Designing a nanobody against ClpS

The target is the ATP-dependent Clp protease adaptor protein ClpS from Bacteroidota.

Target sequence: MNTPHIHIYAAVKPEEEHDVDVLTDVQQPWSLIVWNDEVNTFDWVIETLVDVCGHSEEQAEQCALMIHFKGKYAVKNGDYDTLKPMCDAITERGIGATVETVADK

Starting nanobody, numbered sequentially along the chain: EVQLVESGGGLVQPGGSLRLSCAASGFTFRYSLMSWVRQAPGKGLEWVATINSRSNYIDYVDSVKGRFTISRDNAKKSLYLQMNSLRAEDTAVYYCARNGLIPYSIDYRGQGTLVTVSS

Predicted structure:
């Protein structure tokens, strides 16, 4: 009654409420973080963000500047399944990248 | 392959002006973060100014603010330093430099051009 079944995720809740996996709305909980390093150049980072993330040149240049000064930067937000392939593609190019929850920033 | 070639140095009296130029090749200049650095006789390397790819981030060492202006022309792959109100302490070899991804890092530097400010 005033203590509803709080378990909204089907597995956990066995928690079982299931058309409501829609409640797990994962639109924005993850960030693709790109890290600076002593090896990669502005050229390569910018090219990679354009090619892998679909950023405009202007957006990629701004990201690279933030990565430079801040040490890392969230270059894209989204769900894990969208970001993980991008993260893998970036790391295959030799650039440090992670997919983190928004809280882990 | 990466090349940075400075020009425009010379002898100038205190209070005078010079304009330094740097011709870049062998990399995507329009994507670069670029700096001028200088080395006075017997001294270490000193950062002077930095400009980003779109010229919307520009910064200077305090001792040159208001006197020096960094600029770039991406179509000509060129970096510039306009130096006004020159002082004896500005005497140095000036280097065009490309920044690395880590703050204050330089991954390429030219051969330099000498600026002498003297009566």
């Amino acid at each position: 009654m005033n203590t509803p079944h709080i378990h909204i995720y089907a597995a956990v809740k066995p928690e079982e409420e299931h058309d409501v996996d829609v409640l797990t709305d994962v639109q924005q909980p993850w960030s693709l973080i790109v890290w600076n390093d002593e090896v990669n150049t502005f050229d390569w980072v910018i090219e990679t963000l354009v090619d892998v993330c679909g950023h405009s040149e202007e957006q990629a240049e701004q990201c690279a500047l933030m990565i430079h000064f801040k040490g890392k930067y969230a270059v894209k937000n989204g769900d894990y399944d969208t970001l993980k392939p991008m993260c893998d593609a970036i790391t295959e190019r030799g650039i440090g990248a992670t997919v983190e929850t928004v809280a882990d920033k | 392959e990466v090349q940075l070639v400075e020009s425009g140095g010379g002898l100038v009296q205190p209070g005078g002006s010079l304009r330094l130029s740097c011709a870049a090749s062998g990399f995507t200049f329009r994507y670069s973060l670029m700096s001028w650095v200088r080395q006075a006789p017997g001294k270490g390397l000193e950062w002077v100014a930095t400009i980003n790819s779109r010229s919307n981030y520009i910064d200077y060492v305090d001792s040159v603010k208001g006197r020096f202006t960094i600029s770039r022309d991406n179509a000509k792959k060129s970096l510039y330093l306009q130096m006004n109100s020159l002082r004896a302490e500005d005497t140095a070899v000036y280097y065009c430099a490309r920044n690395g991804l880590i703050p204050y890092s330089i991954d390429y530097r030219g051969q330099g051009t000498l600026v002498t400010v003297s009566s």

The structures and the changes in binding described here are computed predictions rather than measurements.

1. The first design swaps Gly100 to Lys and Leu101 to Ile in the binder's CDR3. Both original residues hydrogen-bond through their backbones to target His68, and the leucine lies against target Asn36, Asn40, Phe42 and Val45. Predicted binding goes up, so this becomes the template, the best design so far and the base for further swaps. The pose shifts: Lys100 bonds to the backbone of target Glu38, while Ile101 also reaches target Asp37, Ala64 and Ile67 and pairs backbones with Asn40. The pocket seems better filled, though either swap could be responsible.

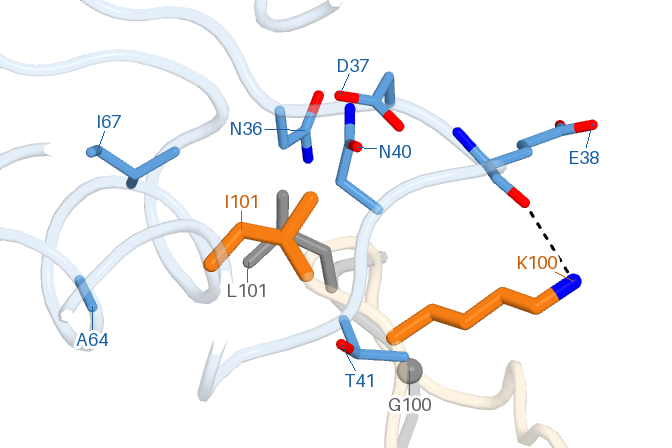
Leu101 to Ile and Gly100 to Lys, with old side chains gray, new ones orange, and target residues including Glu38, Asn40 and Ile67 blue. Here and below, any dashes link polar atoms that lie close in one sampled model; the description keeps to bonds found in a majority of the models.

2. Next come Ser32 to Ala, Asn99 to Glu and Ile102 to Gly. On the target, the serine grazes Asp43, the asparagine pairs backbones with Phe42, and the isoleucine covers Asn36 through Glu38. These swaps are expected to raise affinity, and all three enter the template. Ala32 settles against target Asp43, Glu99 adds a hydrogen bond to target His5, and Gly102 keeps a backbone bond to target Asp37. Removing bulk may be what lets binder Lys100 and Ser105 reach target Glu38.

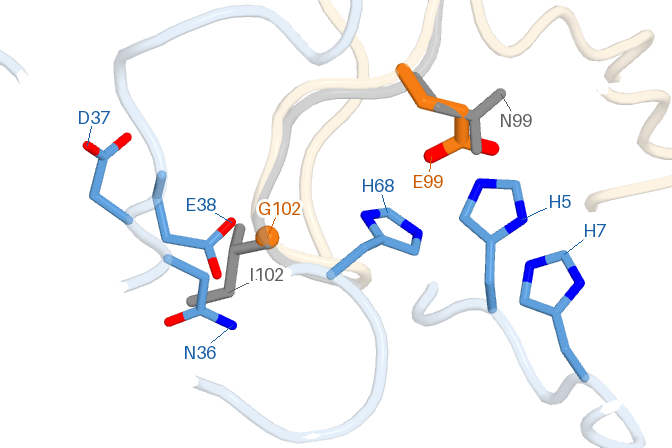
Ile102 to Gly and Asn99 to Glu near target His5, Asp37 and Glu38, with the old binder laid onto the new pose.

3. Tyr31 to Arg and Tyr57 to Gly replace two binder rings, the first touching target Asp43, Ile46, Glu47 and Glu57, the second target His7 and Phe69. This binder is predicted to fall far short of the template. Arg31 forms a salt bridge with target Glu57, but Gly57 makes almost no contact and CDR2 loses two hydrogen bonds to target Glu61. The new charge pair probably cannot repay those losses.

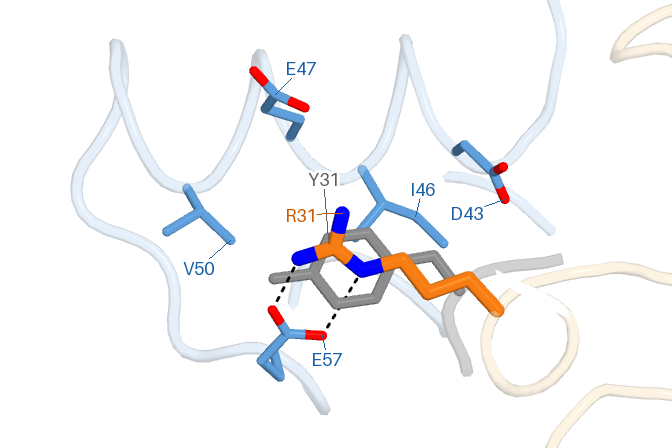
Tyr31 to Arg beside target Asp43, Ile46, Glu47 and Glu57.

4. Ala32 to Lys changes the residue against target Asp43, and Ile101 to Gln changes the one in the pocket lined by target Phe42, Val45, Ala64 and Ile67. The variant is modelled as a much weaker binder. It cannot be placed reliably, so its contacts are unknown, but a polar amide would plausibly suit that greasy pocket poorly.

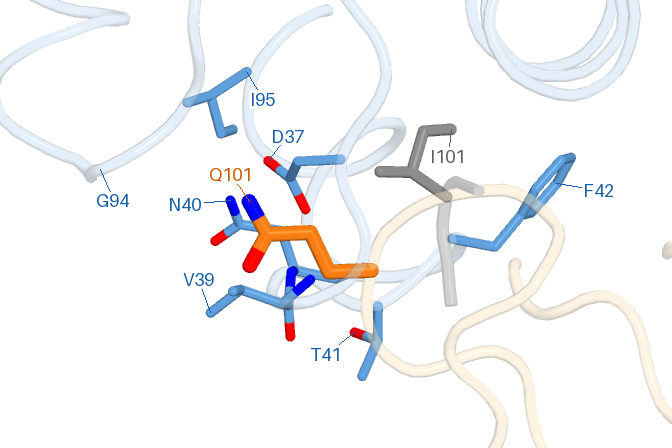
Ile101 to Gln, laid onto the earlier design's pose, near target Asp37, Asn40 and Phe42.

5. In CDR1, this design swaps Phe27 to Val, Arg30 to Ile and Tyr31 to Arg. The phenylalanine skims target Asp43, while the arginine forms a salt bridge and the tyrosine a hydrogen bond with target Glu57. Computed binding drops sharply. Arg31 pairs with target Glu47 and Glu57, but neither Val27 nor Ile30 finds a lasting partner. One arginine apparently cannot stand in for the original charge and ring together.

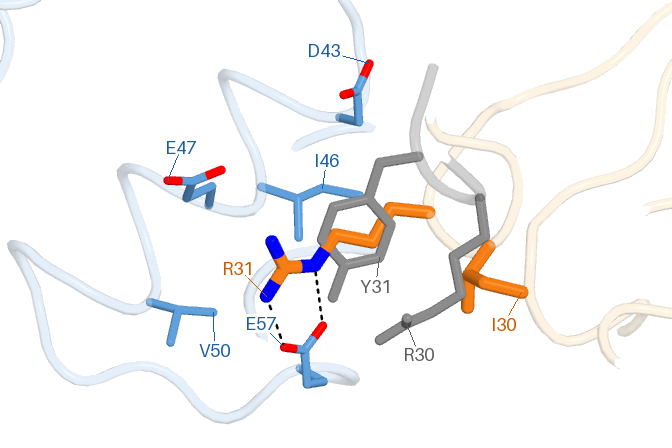
Tyr31 to Arg and Arg30 to Ile facing target Asp43, Glu47 and Glu57.

6. Thr28 to Asn alters a residue that brushes target Asp43 and Glu47, and Glu99 to Leu one bonded to target His5 and Phe42. The swaps are expected to leave affinity about intact, and the template stays. Asn28 remains peripheral, while Leu99 gives up target His5 but rests on Phe42 and keeps the backbone bond there. This suggests the His5 contact is dispensable.

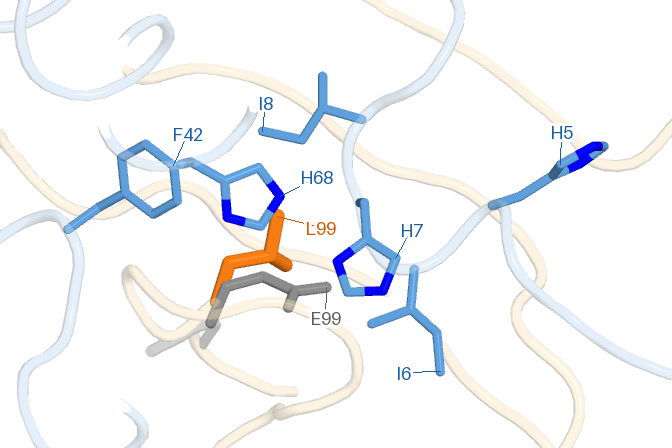
Glu99 to Leu among target His5, Phe42 and His68.

7. Tyr57 to Gln comes with Pro103 to His. The tyrosine leans on target His7 and Phe69, the proline on target His68. In the prediction, this binder badly underperforms the template. Both new side chains make only glancing contact, and binder Leu33 and Lys100 lose their hold on target His68. Replacing the rigid proline may unsettle CDR3.

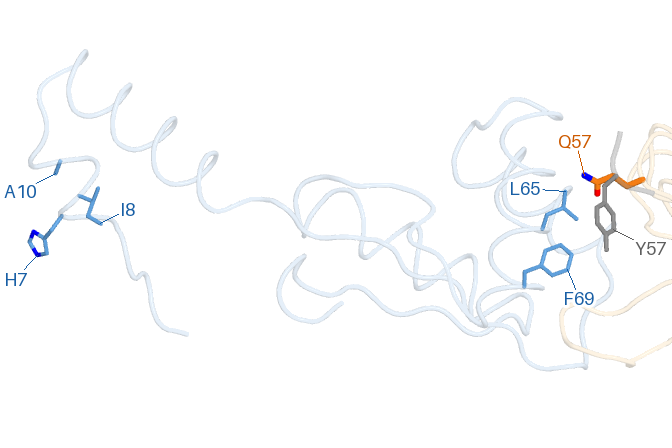
Tyr57 to Gln near target His7, Leu65 and Phe69.

8. The same two positions, with the same starting contacts, now take Tyr57 to Phe and Pro103 to Gln. The result is a far weaker predicted binder. Both residues touch target Phe69, and Gln103 bonds to its backbone, but binder Ile101 and Gly102 exchange backbone bonds to target His68 and Asp37 for others. Since the ring at 57 survives, I suspect the proline's role in shaping the loop.

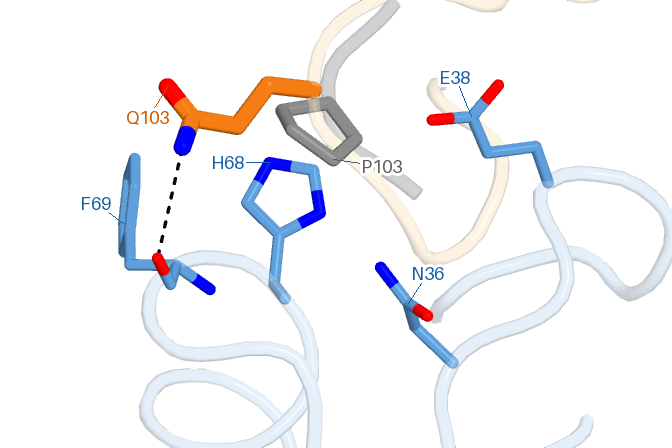
Pro103 to Gln beside target Glu38, His68 and Phe69.

9. This design combines Asn52 to Val, Glu99 to His and Ile101 to Leu. The asparagine hydrogen-bonds to target Glu61, the glutamate to target His5, and the isoleucine fills the pocket. Modelled binding goes down steeply. The pose shifts, both side-chain bonds disappear, and Leu101 lacks the isoleucine's packing against target Phe42, Ala64 and His68. The pocket may select for shape as well as greasiness, though three swaps share the blame.

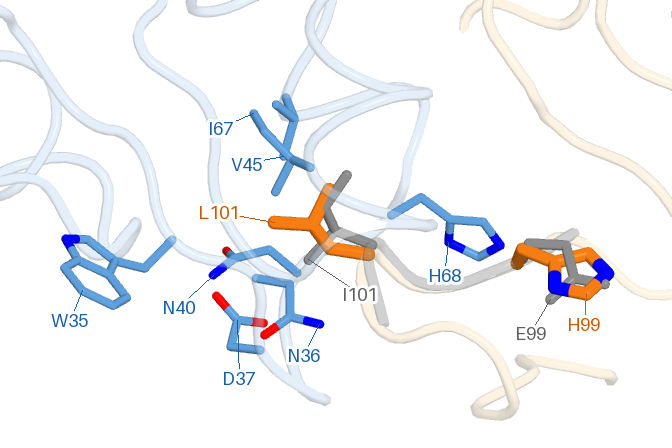
Ile101 to Leu and Glu99 to His near target Asn36, Val45, Ile67 and His68.

10. Here the swaps are Tyr57 to Asp, Asp59 to Tyr and Tyr104 to Val. On the target, the first tyrosine meets His7 and Phe69, the aspartate just reaches His7, and the second tyrosine rests on Pro4. Together they are expected to lower affinity. Val104 engages target Glu38, but Asp57 only skims target Leu65 and Tyr59 has no stable contact, so the relocated ring seems to contribute little.

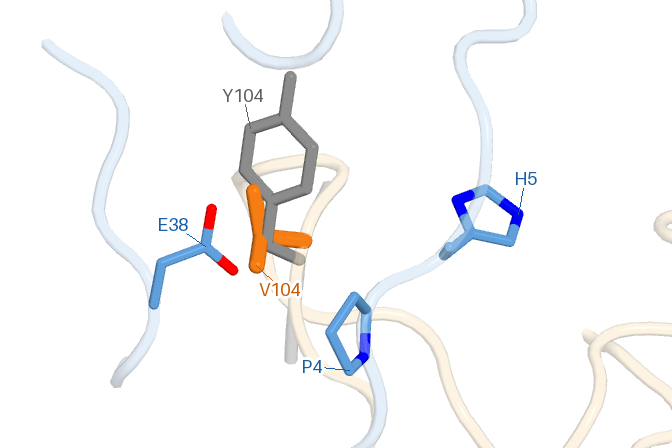
Tyr104 to Val with target Pro4, His5 and Glu38.

11. Tyr31 to Leu and Asn52 to Thr replace side chains that hydrogen-bond to target Glu57 and Glu61, respectively. This binder is predicted to trail the template. Leu31 touches the same target residues as the tyrosine but cannot make its hydrogen bond, and Thr52 hardly reaches the target. These glutamates probably reward well-placed donors.

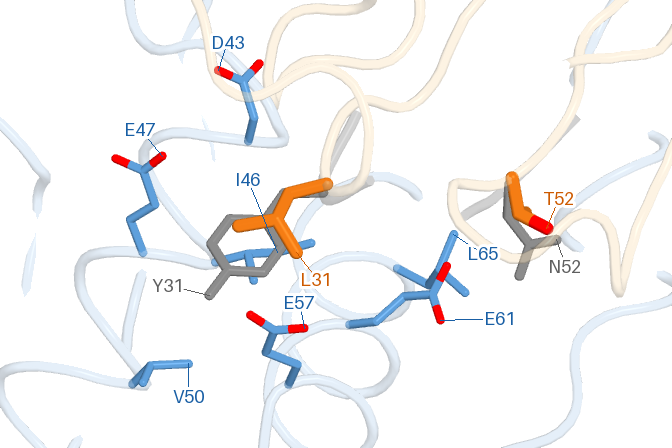
Tyr31 to Leu and Asn52 to Thr opposite target Ile46, Glu57 and Glu61.

12. Ala32 to Asn is paired with Lys100 to His. The alanine abuts target Asp43, and the lysine runs along target Glu38, Val39 and Asn40. The variant is computed to be a weaker binder. Asn32 keeps its contact, but His100 touches only Glu38 on that target loop, and binder Glu99 loses its backbone bond to target Phe42. A long, flexible lysine likely follows this acidic loop better than a compact ring.

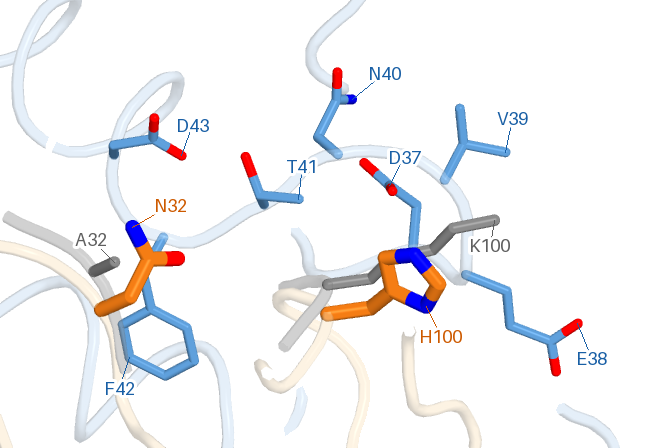
Lys100 to His and Ala32 to Asn along target Asp37 through Asp43.

13. Leu33 to Phe enlarges a residue touching target Phe42 and His68, while Tyr104 to Lys replaces the ring on target Pro4. Predicted binding declines. Phe33 trades target His68 for Tyr9, Glu61 and Leu65, and Lys104 moves to target Thr3. The larger ring may crowd CDR2, where Ser53 loses a backbone bond to target Glu61 and Tyr57 leaves target Phe69.

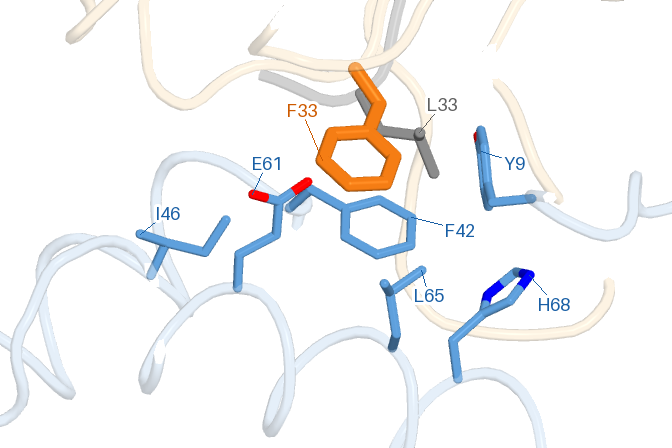
Leu33 to Phe among target Phe42, Glu61, Leu65 and His68.

14. Ser53 to Gly and Ser105 to Ala trim two serines, the first bonded to target Glu61 by side chain and backbone, the second lying against target Glu38. The pair is expected to raise affinity and joins the template. Gly53 keeps the backbone bond, Ala105 keeps its contact, and binder Arg54 gains a backbone bond to target Glu61. Glycine may let CDR2 wrap that carboxylate more closely, although the swaps are not tested separately.

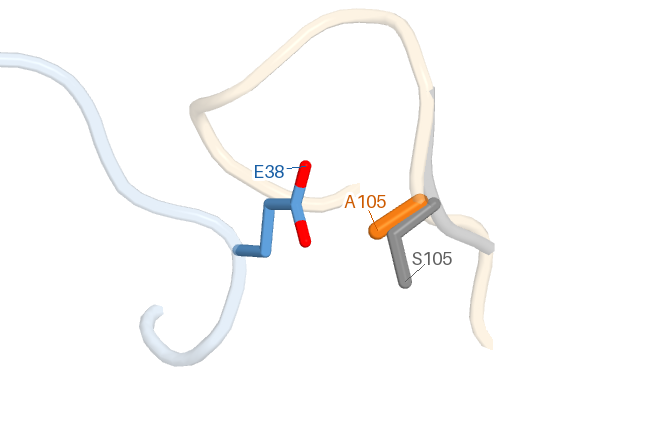
Ser105 to Ala next to target Glu38.

15. This design swaps Arg30 to Asp, Tyr31 to Glu and Tyr57 to Phe. The first two residues hold target Glu57, and the third now lies on target Leu65 and Phe69. The binder is modelled as greatly underperforming the template. No trustworthy pose emerges, but two new carboxylates would likely be repelled by target Asp43, Glu47 and Glu57.

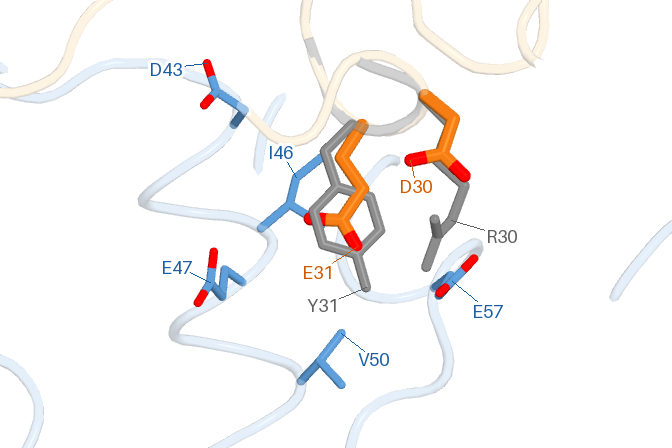
Tyr31 to Glu and Arg30 to Asp, laid onto the earlier design's pose, near target Asp43, Glu47 and Glu57.

16. Leu33 to Ile changes the contact with target Phe42 and His68, and Tyr57 to Leu the contact with target Leu65 and Phe69. The variant is predicted to be about equally effective, so the template is kept. Ile33 retains only target Phe42, Leu57 grazes target Leu65, and CDR2 loosens around target Glu61. New contacts from binder Phe27, Thr28 and Arg98 may compensate, and a ring at 57 appears not to be essential.

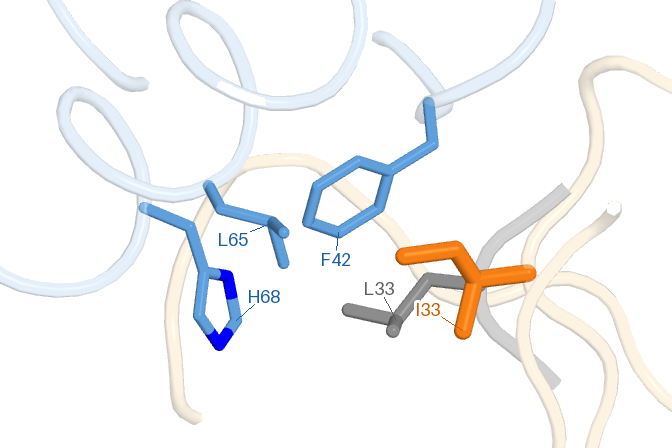
Leu33 to Ile beside target Phe42, Leu65 and His68.

17. Tyr31 to His and Asn52 to Tyr alter the hydrogen-bond partners of target Glu57 and Glu61. Computed binding falls a long way. Both new residues still make those bonds, but His31 misses target Glu47, and binder Gly53 and Arg54 lose their backbone bonds to target Glu61. The bulky Tyr52 may push its own loop away.

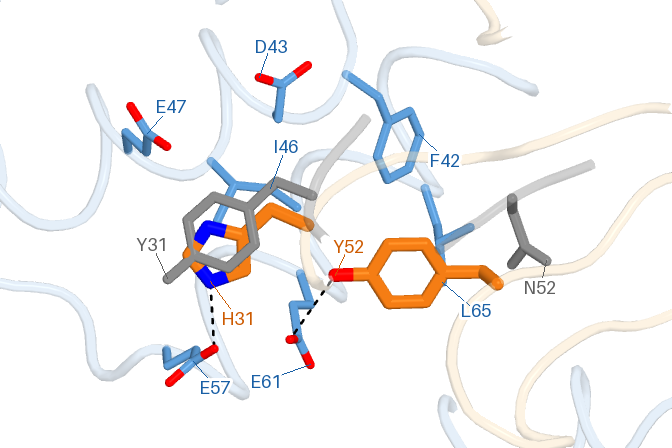
Tyr31 to His and Asn52 to Tyr near target Phe42, Ile46, Glu57 and Glu61.

18. Arg30 to Glu, Arg54 to Lys and Arg98 to Tyr replace arginines that form salt bridges with target Glu57, Glu61 and Asp43, respectively. The swaps are expected to lower affinity substantially. The pose shifts and all three bridges vanish, even though Lys54 stays positive and still touches target Glu61. Poorer charge complementarity is the likely cause.

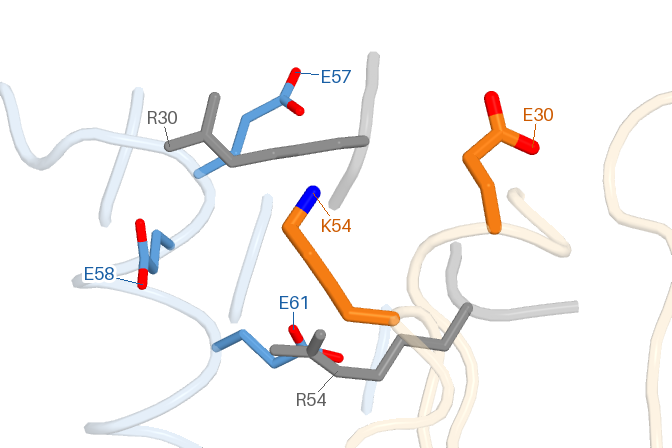
Arg54 to Lys and Arg30 to Glu facing target Glu57, Glu58 and Glu61.

19. Ile101 to Phe and Gly102 to Ser enlarge the pocket residue and its neighbour, which pairs backbones with target Asp37. This binder is predicted to underperform the template. Phe101 keeps most pocket contacts and Ser102 reaches target Glu38 and His68, but binder Lys100 lifts off target Asn40 and Thr41. Crowding is possible, though the contacts do not clearly explain the loss.

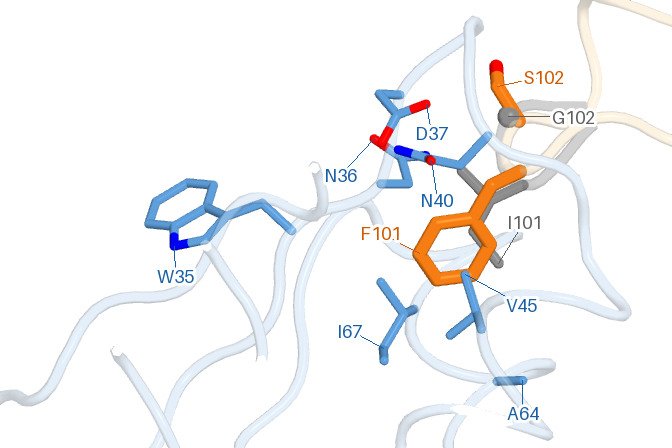
Ile101 to Phe and Gly102 to Ser near target Asp37, Asn40, Val45 and Ile67, with the old binder laid onto the new pose.

The best overall is design 14, which has a confidently modelled interface and is predicted to bind far better than the start. It carries Ser32 to Ala, Ser53 to Gly, Asn99 to Glu, Gly100 to Lys, Leu101 to Ile, Ile102 to Gly and Ser105 to Ala.

Its sequence: EVQLVESGGGLVQPGGSLRLSCAASGFTFRYALMSWVRQAPGKGLEWVATINGRSNYIDYVDSVKGRFTISRDNAKKSLYLQMNSLRAEDTAVYYCAREKIGPYAIDYRGQGTLVTVSS

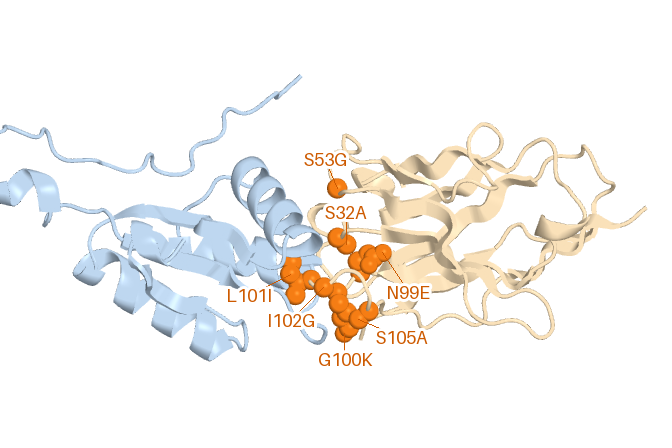
The whole final complex, with the target pale blue, the binder pale orange and side chains that differ from the start as orange spheres.

Because the swaps always come in groups, each position's preference is an inference. The predictions favor a CDR3 that seats isoleucine at 101 among target Phe42, Val45, Ala64 and Ile67, with backbone bonds to target Asp37, Asn40, Phe42 and His68. Around that anchor they favor lysine at binder position 100, glycine at 102 and proline at 103, with small residues at 32, 53 and 105.

For the target's acidic helices, they favor binder arginines at 30, 54 and 98, tyrosine at 31 for both packing and hydrogen bonding, and a compact asparagine at 52 facing target Glu61. Binder position 33 suits an aliphatic side chain, while 28, 57 and 99 allow some variation. The predictions argue against acids at 30 and 31, a polar or aromatic residue at 101, bulky rings at 33 or 52, and loss of the proline at 103.